Scientist: The target is a DinB-like domain-containing protein from an unclassified Roseivirga: MKKLVVLMMTALTMISPVEKETLSKKERKFATKYLESSMKDIFKSIKNLTPEQWNYQASPDSWSVAGACEHLLIAEQAIHQNITQNIIKNEKFRVIVPEATRVSDQTVIDIISDRSPAKRVKTAPPFEPKGLVKSPEDFIAKFKAARQINIDFTKSSQDDLKAYYFDSPAGKISAYQWIILLSAHAQRHHKQMKEVMENQGFPAQ

The starting binder is this nanobody: QVQLVESGGGLVQAGGSLRLSCAASGSILSNYIVGWYRQAPGKQRELVAAIGSSGYASYADSVKGRFTLSRDNAKNTVYLQMNSLKPEDTAVYYCNVFAGGDYWGQGTQVTVSS

Predicted starting complex, target first:
Amino acid sequence: MKKLVVLMMTALTMISPVEKETLSKKERKFATKYLESSMKDIFKSIKNLTPEQWNYQASPDSWSVAGACEHLLIAEQAIHQNITQNIIKNEKFRVIVPEATRVSDQTVIDIISDRSPAKRVKTAPPFEPKGLVKSPEDFIAKFKAARQINIDFTKSSQDDLKAYYFDSPAGKISAYQWIILLSAHAQRHHKQMKEVMENQGFPAQ
Amino acid sequence: QVQLVESGGGLVQAGGSLRLSCAASGSILSNYIVGWYRQAPGKQRELVAAIGSSGYASYADSVKGRFTLSRDNAKNTVYLQMNSLKPEDTAVYYCNVFAGGDYWGQGTQVTVSS
Repeated sequence: MKKLVVLMMTALTMISPVEKETLSKKERKFATKYLESSMKDIFKSIKNLTPEQWNYQASPDSWSVAGACEHLLIAEQAIHQNITQNIIKNEKFRVIVPEATRVSDQTVIDIISDRSPAKRVKTAPPFEPKGLVKSPEDFIAKFKAARQINIDFTKSSQDDLKAYYFDSPAGKISAYQWIILLSAHAQRHHKQMKEVMENQGFPAQ
Repeated sequence: QVQLVESGGGLVQAGGSLRLSCAASGSILSNYIVGWYRQAPGKQRELVAAIGSSGYASYADSVKGRFTLSRDNAKNTVYLQMNSLKPEDTAVYYCNVFAGGDYWGQGTQVTVSS
């Protein structure tokens, strides 16, 4: 009786508890560099656009560069709120996902940044632009503020960002991968902005 | 629909402190990023600090370590604590929320004498 109880208790103590899943220095560096570069690449493309170029639409049903930028600003705030106030705050999202079934970081990047016609997703009404961002300068100031909050969160958070999973267009991904998604999403819409700028009707400077 | 009201500006000697407040009607501040901007005479408006719905804040390099953002969600108010003030901090300070609309307060003057 005592030996069996000791063996059962020993076996239970040999089972590792769920470990804290905080970010490593390497993960923080990768994600913050990606957040910085995806933002800077957009700023370089838009900073010298004229008002006519900023507001140009290739068709009534497509977004201008201004519209795509406004959408990014809305999404940056909404995704930050979802990560920090929903995903990591609800224990129902804290799961152990076996390594063999996890979506890789590169797969998240590839899926989210893909602009090909077969992979386009219609934007939900709350995320649609309303013409509120009036200039490249206005966007740059606002998006820099929003993006920097996500950069600082990524650098310093001690939350278990790899332990919480939430549905995304790339499948069920971790809270850390939702941060990766911010940058991939910015790249997706940067490609969209380039399509607008390359349109035959795009105004000359 | 949304009104932002800044307060707490004034005249202070270099090395002194001020606390700015941004109050809003409704719960808009708790759900969105609140940015503090400043504009000195003859200069463009610049971002000073921003605080997210998480309570995480970021700061411009020129104010890092001297300024601290905080929020009181029960009062729907964001505070900018400004310590070790310098004459170059002299500006009109504005709070901003982008939340279904682009909302700005009227601004509050901060003047730091040498």

How does it sit?

Colleague: The structures and outcomes here are all computed, not measured. The nanobody lies across target helices, with I33 in CDR1 against target Q77, A146 and I149. CDR2 reaches target H80, T84, Q148, I149 and F153, while CDR3 covers the area around target L73 and K142.

Scientist: What does F98L/G100S do in CDR3?

Colleague: F98 rests against target E70, L73, L132, V133 and K142, and G100 grazes target K130 and L132. The variant ranks better and becomes the template, the design that further edits build on. L98 touches target L73 and makes a backbone hydrogen bond to K142, which S100 only brushes. Binder Y37, S53 and Y56 gain contacts, while D102 loses its salt bridge to target K142. Smaller leucine may let the binder settle differently, but this variant cannot separate the edits.

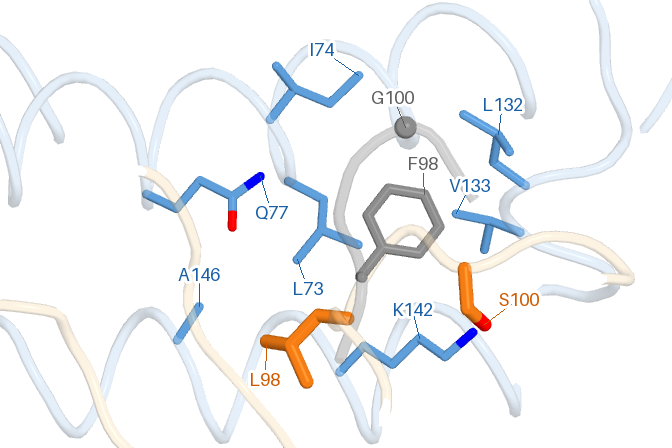
F98L/G100S near target L73, Q77 and K142, with old side chains gray, new ones orange and target residues blue. Each close-up shows one of several predicted models, with close polar atoms joined by dashes; some don't hold up in repeat predictions, and the text doesn't count them.

Scientist: And Y56D in CDR2?

Colleague: Y56 lies against target D152 and F153 and hydrogen-bonds to S156. Predicted affinity is lower. The binder adopts another pose, with D56 forming a salt bridge to target K92 and touching F93. Repulsion from target D152 may drive the move.

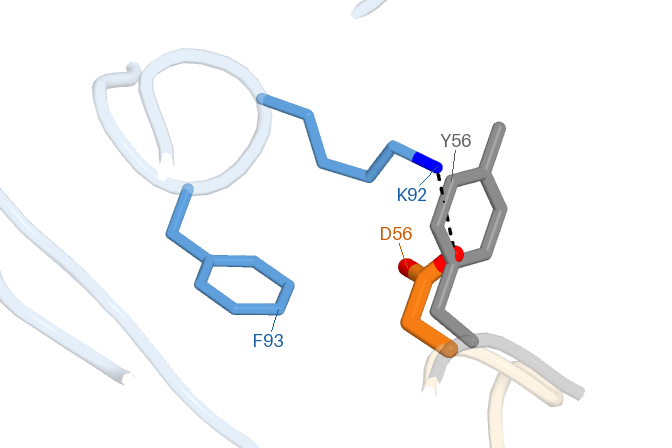
Y56D near target K92 and F93, with the old binder overlaid on the new pose.

Scientist: What about Y32N in CDR1?

Colleague: Y32 leans on target Q77. This variant ranks far worse. N32 hardly reaches that glutamine, the pose shifts, and binder S54 loses its hydrogen bond to target H80. The ring probably helps seat the loops.

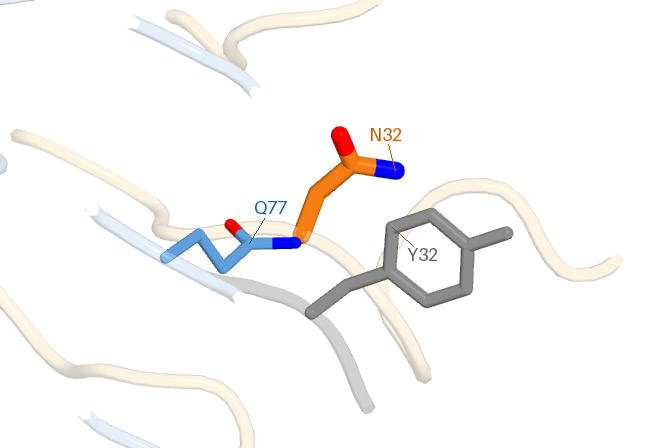
Y32N beside target Q77.

Scientist: How does L98E fare?

Colleague: L98 touches target L73, with its backbone bonded to K142. The variant is predicted to bind far worse. No reliable pose emerges, plausibly because burying a charge beside target L73 is costly.

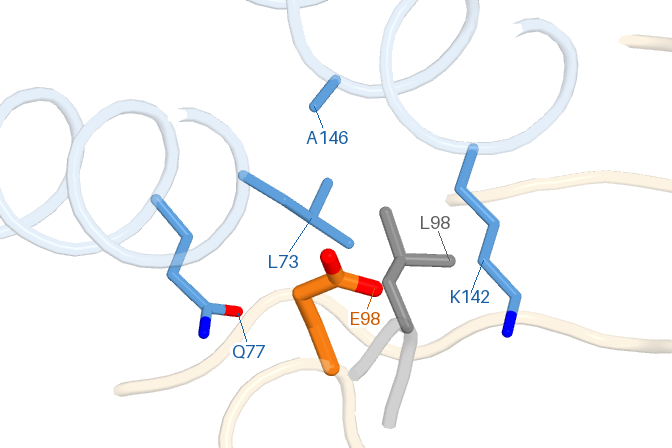
L98E overlaid on the earlier pose, near target L73, K142 and A146.

Scientist: And N31T in CDR1?

Colleague: N31 only skims target Q77 and Q81. The modelled interaction gets weaker. Threonine skims the same residues, so the contacts don't explain the result.

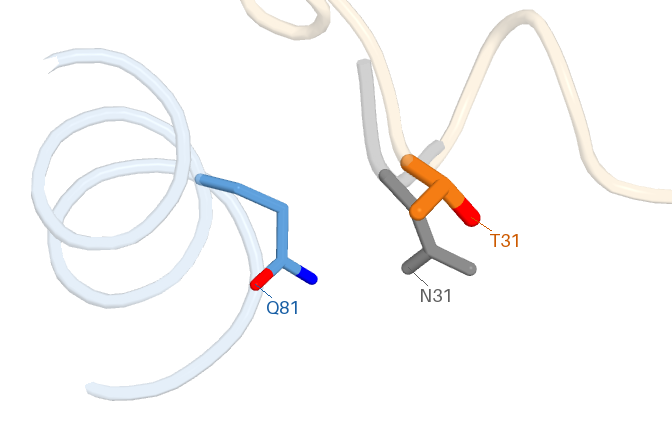
N31T beside target Q81.

Scientist: What happens with L98S?

Colleague: This replaces the leucine lying against target L73, and predicted affinity is much lower. S98 makes just a backbone hydrogen bond to target Q77, and the contacts gained earlier by binder Y37, S53 and Y56 disappear. Serine is probably too small and polar for this spot.

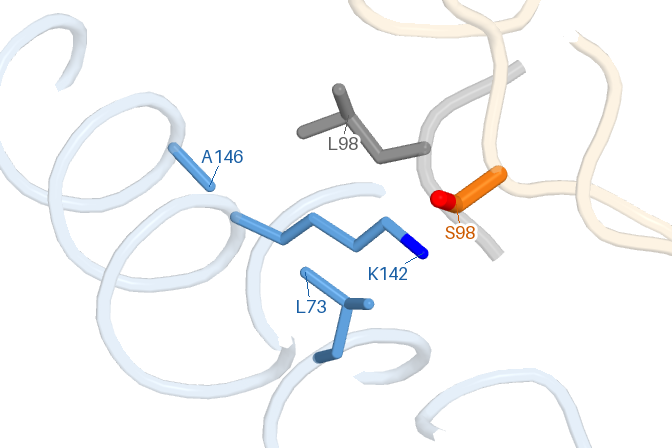
L98S near target L73, K142 and A146.

Scientist: What about S58Y in CDR2?

Colleague: S58 touches target A145 and Q148 and hydrogen-bonds to the A145 backbone. The edit is predicted to boost binding and joins the template. Y58 gives up that bond but spans target A145, Q148 and I149. Broader packing along the helix likely outweighs the loss.

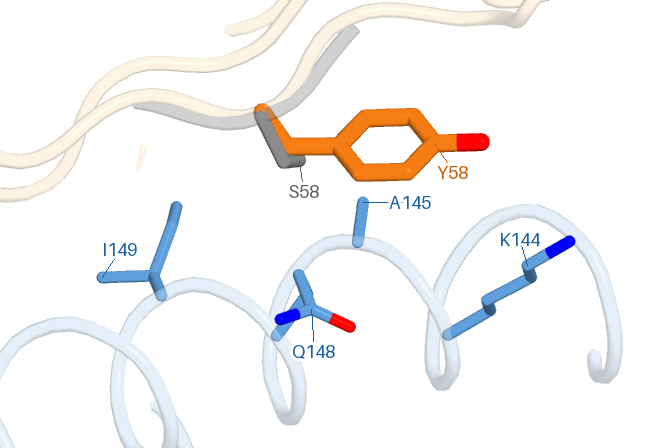
S58Y beside target A145, Q148 and I149.

Scientist: And S100G, restoring the glycine?

Colleague: S100 makes only glancing contact with target K142. The variant ranks better and becomes the template. G100 grazes target K130 and L132, binder A99 meets target L73, and binder S53 hydrogen-bonds to target Q85. L98 leaves target L73 and switches its backbone bond from K142 to Q77. Glycine's flexibility may ease the loop into place, which suggests F98L drove the earlier gain.

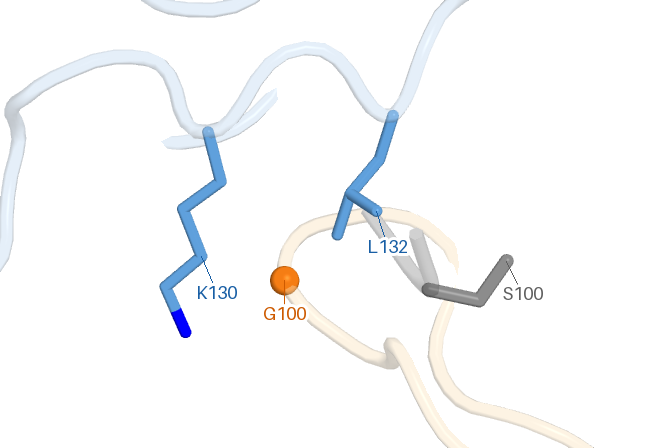
S100G near target K130 and L132, with the old binder overlaid on the new pose.

Scientist: What does S30N/Y56L do?

Colleague: S30 in CDR1 makes a backbone hydrogen bond to target Q81, and Y56 contacts target D152, F153 and S156. Predicted affinity is about the same, so the template stays. N30 keeps the backbone bond, L56 keeps the packing without bonding to target S156, and binder S53 gains a hydrogen bond to target T84. Packing may matter more than the hydroxyl at 56, though the edits could offset each other.

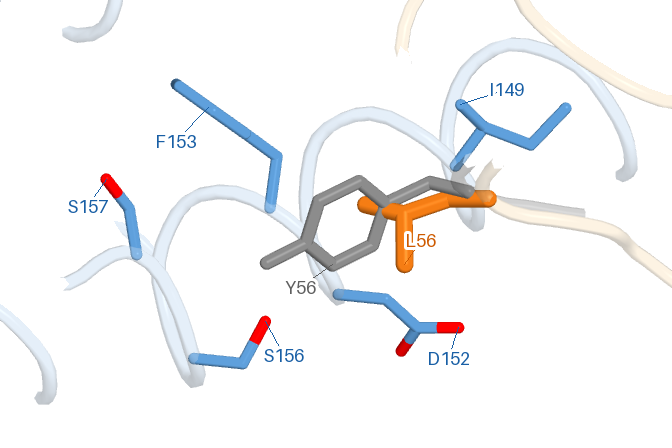
Y56L beside target D152, F153 and S156.

Scientist: And I33E?

Colleague: I33 nestles among target Q77, A146 and I149, with a backbone hydrogen bond to Q77. The modelled interaction gets much weaker. The binder cannot be placed with confidence, probably because this largely nonpolar site cannot compensate a buried carboxylate.

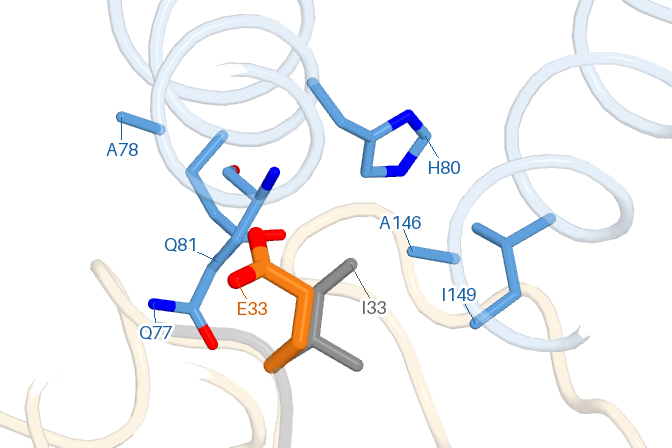
I33E overlaid on the earlier pose, near target Q77, A146 and I149.

Scientist: How about A57V/Y58S in CDR2?

Colleague: A57 brushes target I149 and D152, while Y58 covers target A145, Q148 and I149. The pair ranks far worse. V57 has no stable contact, and S58 touches target I149 and hydrogen-bonds to D152. The bonds from binder S53 to target Q85 and binder L98 to target Q77 disappear. Losing the ring is a likely cause, but valine may contribute.

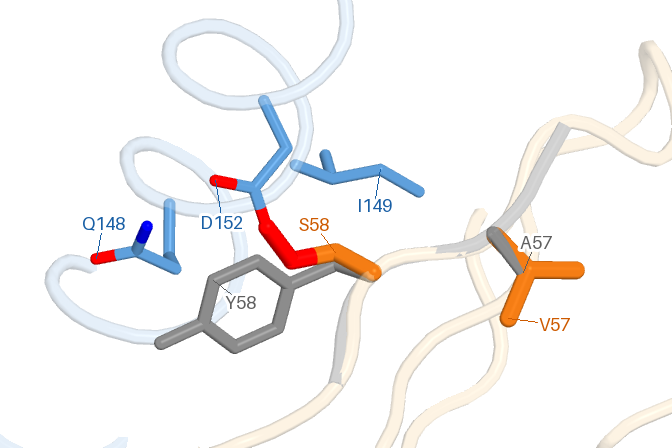
A57V/Y58S near target Q148, I149 and D152, with the old binder overlaid on the new pose.

Scientist: What about G52R, in the same loop?

Colleague: G52 lightly touches target Q81 and I149. The edit is predicted to diminish binding sharply. In a different pose, R52 forms a salt bridge with target E70, touches I74 and hydrogen-bonds to the E128 backbone. The template's pose probably has no room for arginine.

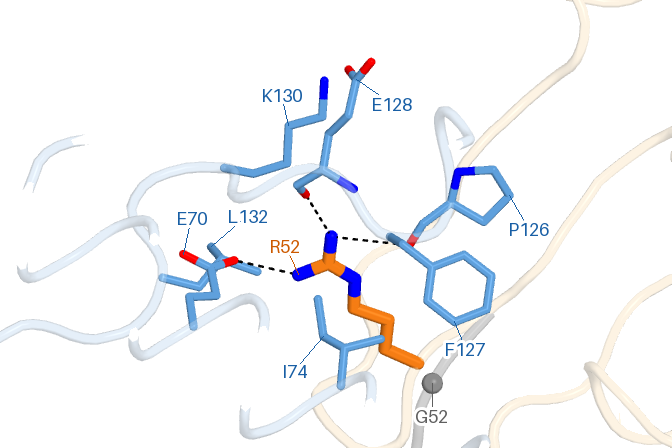
G52R near target E70, I74 and E128, with the old binder overlaid on the new pose.

Scientist: And A50L?

Colleague: A50, also in CDR2, just reaches target A145 and I149. The variant is predicted to bind much worse. L50 presses against target A145, A146 and I149, but binder S30, Y32 and I33 each lose a contact. The added bulk may lever CDR1 away.

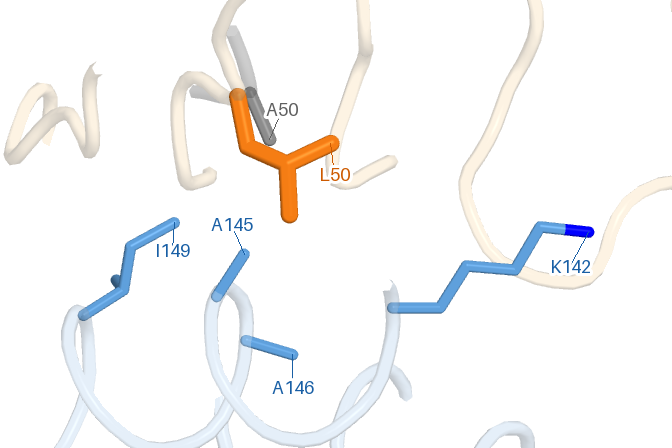
A50L beside target A145, A146 and I149.

Scientist: How does S54L/A99F fare?

Colleague: S54 in CDR2 hydrogen-bonds to target H80 and touches T84. A99 in CDR3 meets target L73 and I74, with a backbone bond to Q77. This variant ranks worse. L54 touches target T84 and F153 but loses the H80 bond. F99 spreads onto target E70, L132 and V133, while binder L98 loses its bond to target Q77. Lost hydrogen bonds may outweigh the extra packing, though neither edit can be singled out.

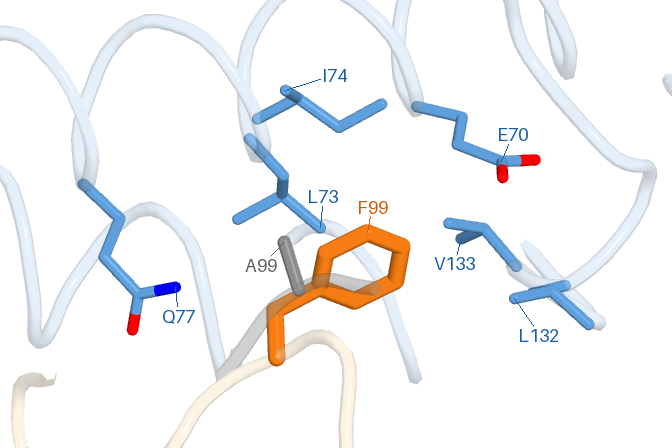
A99F near target E70, L73, I74, L132 and V133.

Scientist: What does L98E do on the current template?

Colleague: Here L98 rests on target A146, with its backbone bonded to Q77. Predicted affinity is again far lower, and no dependable pose emerges. The site seems to need a nonpolar side chain, despite the positive charge of target K142 nearby.

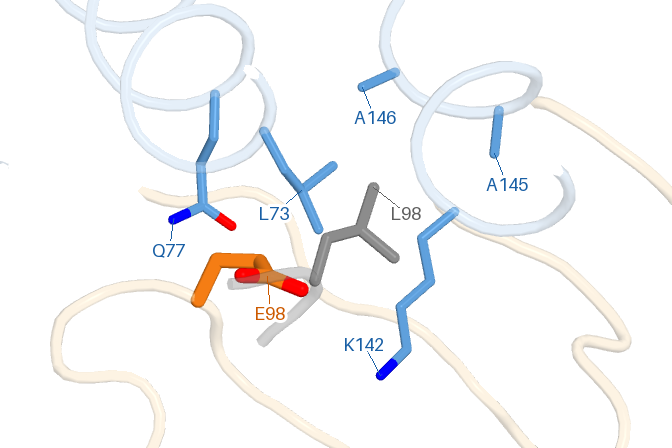
L98E overlaid on the earlier pose, near target Q77, K142 and A146.

Scientist: And Y56H?

Colleague: Y56 still lies against target D152 and F153 and hydrogen-bonds to S156. The ranking is essentially unchanged, so the template stays. H56 preserves those contacts, with some rearrangement elsewhere, so its polar ring can apparently stand in for tyrosine.

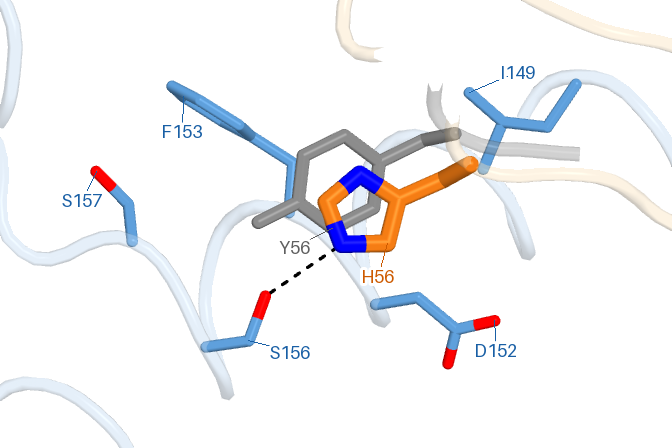
Y56H beside target D152, F153 and S156.

Scientist: Which design is best overall?

Colleague: The one carrying S58Y/F98L, which ranks far better than the start and has a confidently predicted interface: QVQLVESGGGLVQAGGSLRLSCAASGSILSNYIVGWYRQAPGKQRELVAAIGSSGYAYYADSVKGRFTLSRDNAKNTVYLQMNSLKPEDTAVYYCNVLAGGDYWGQGTQVTVSS

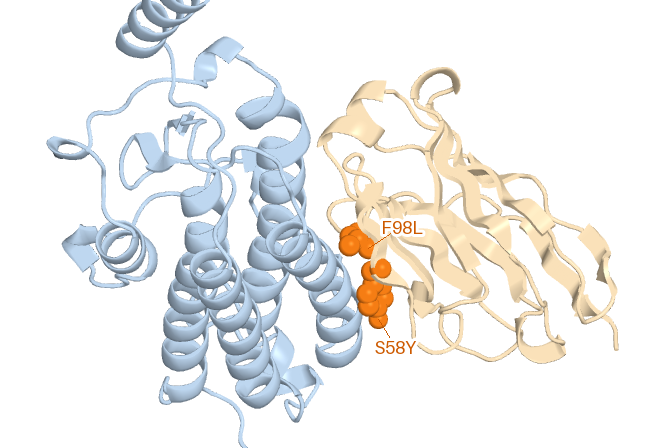
The final complex, with the target pale blue, the binder pale orange and the S58Y/F98L side chains as orange spheres.

Scientist: So what does this target want from a binder?

Colleague: The predictions favor covering target A145, A146 and I149 with nonpolar or aromatic side chains, here binder I33, Y58 and L98. Beside that patch, they favor backbone hydrogen bonds from binder I33, L98 and A99 to target Q77, with the Y32 ring against it. Small polar S53 and S54 suit target H80, Q81 and Q85. Binder position 56 seems to need packing against target D152 and F153, from tyrosine, histidine or perhaps leucine.

They also favor keeping the binder small at 50 and 52, with glycine at 100 and asparagine at 31. They disfavor acidic residues at 33, 56 and 98, serine at 98, and bulk that adds local contacts at the expense of neighboring ones.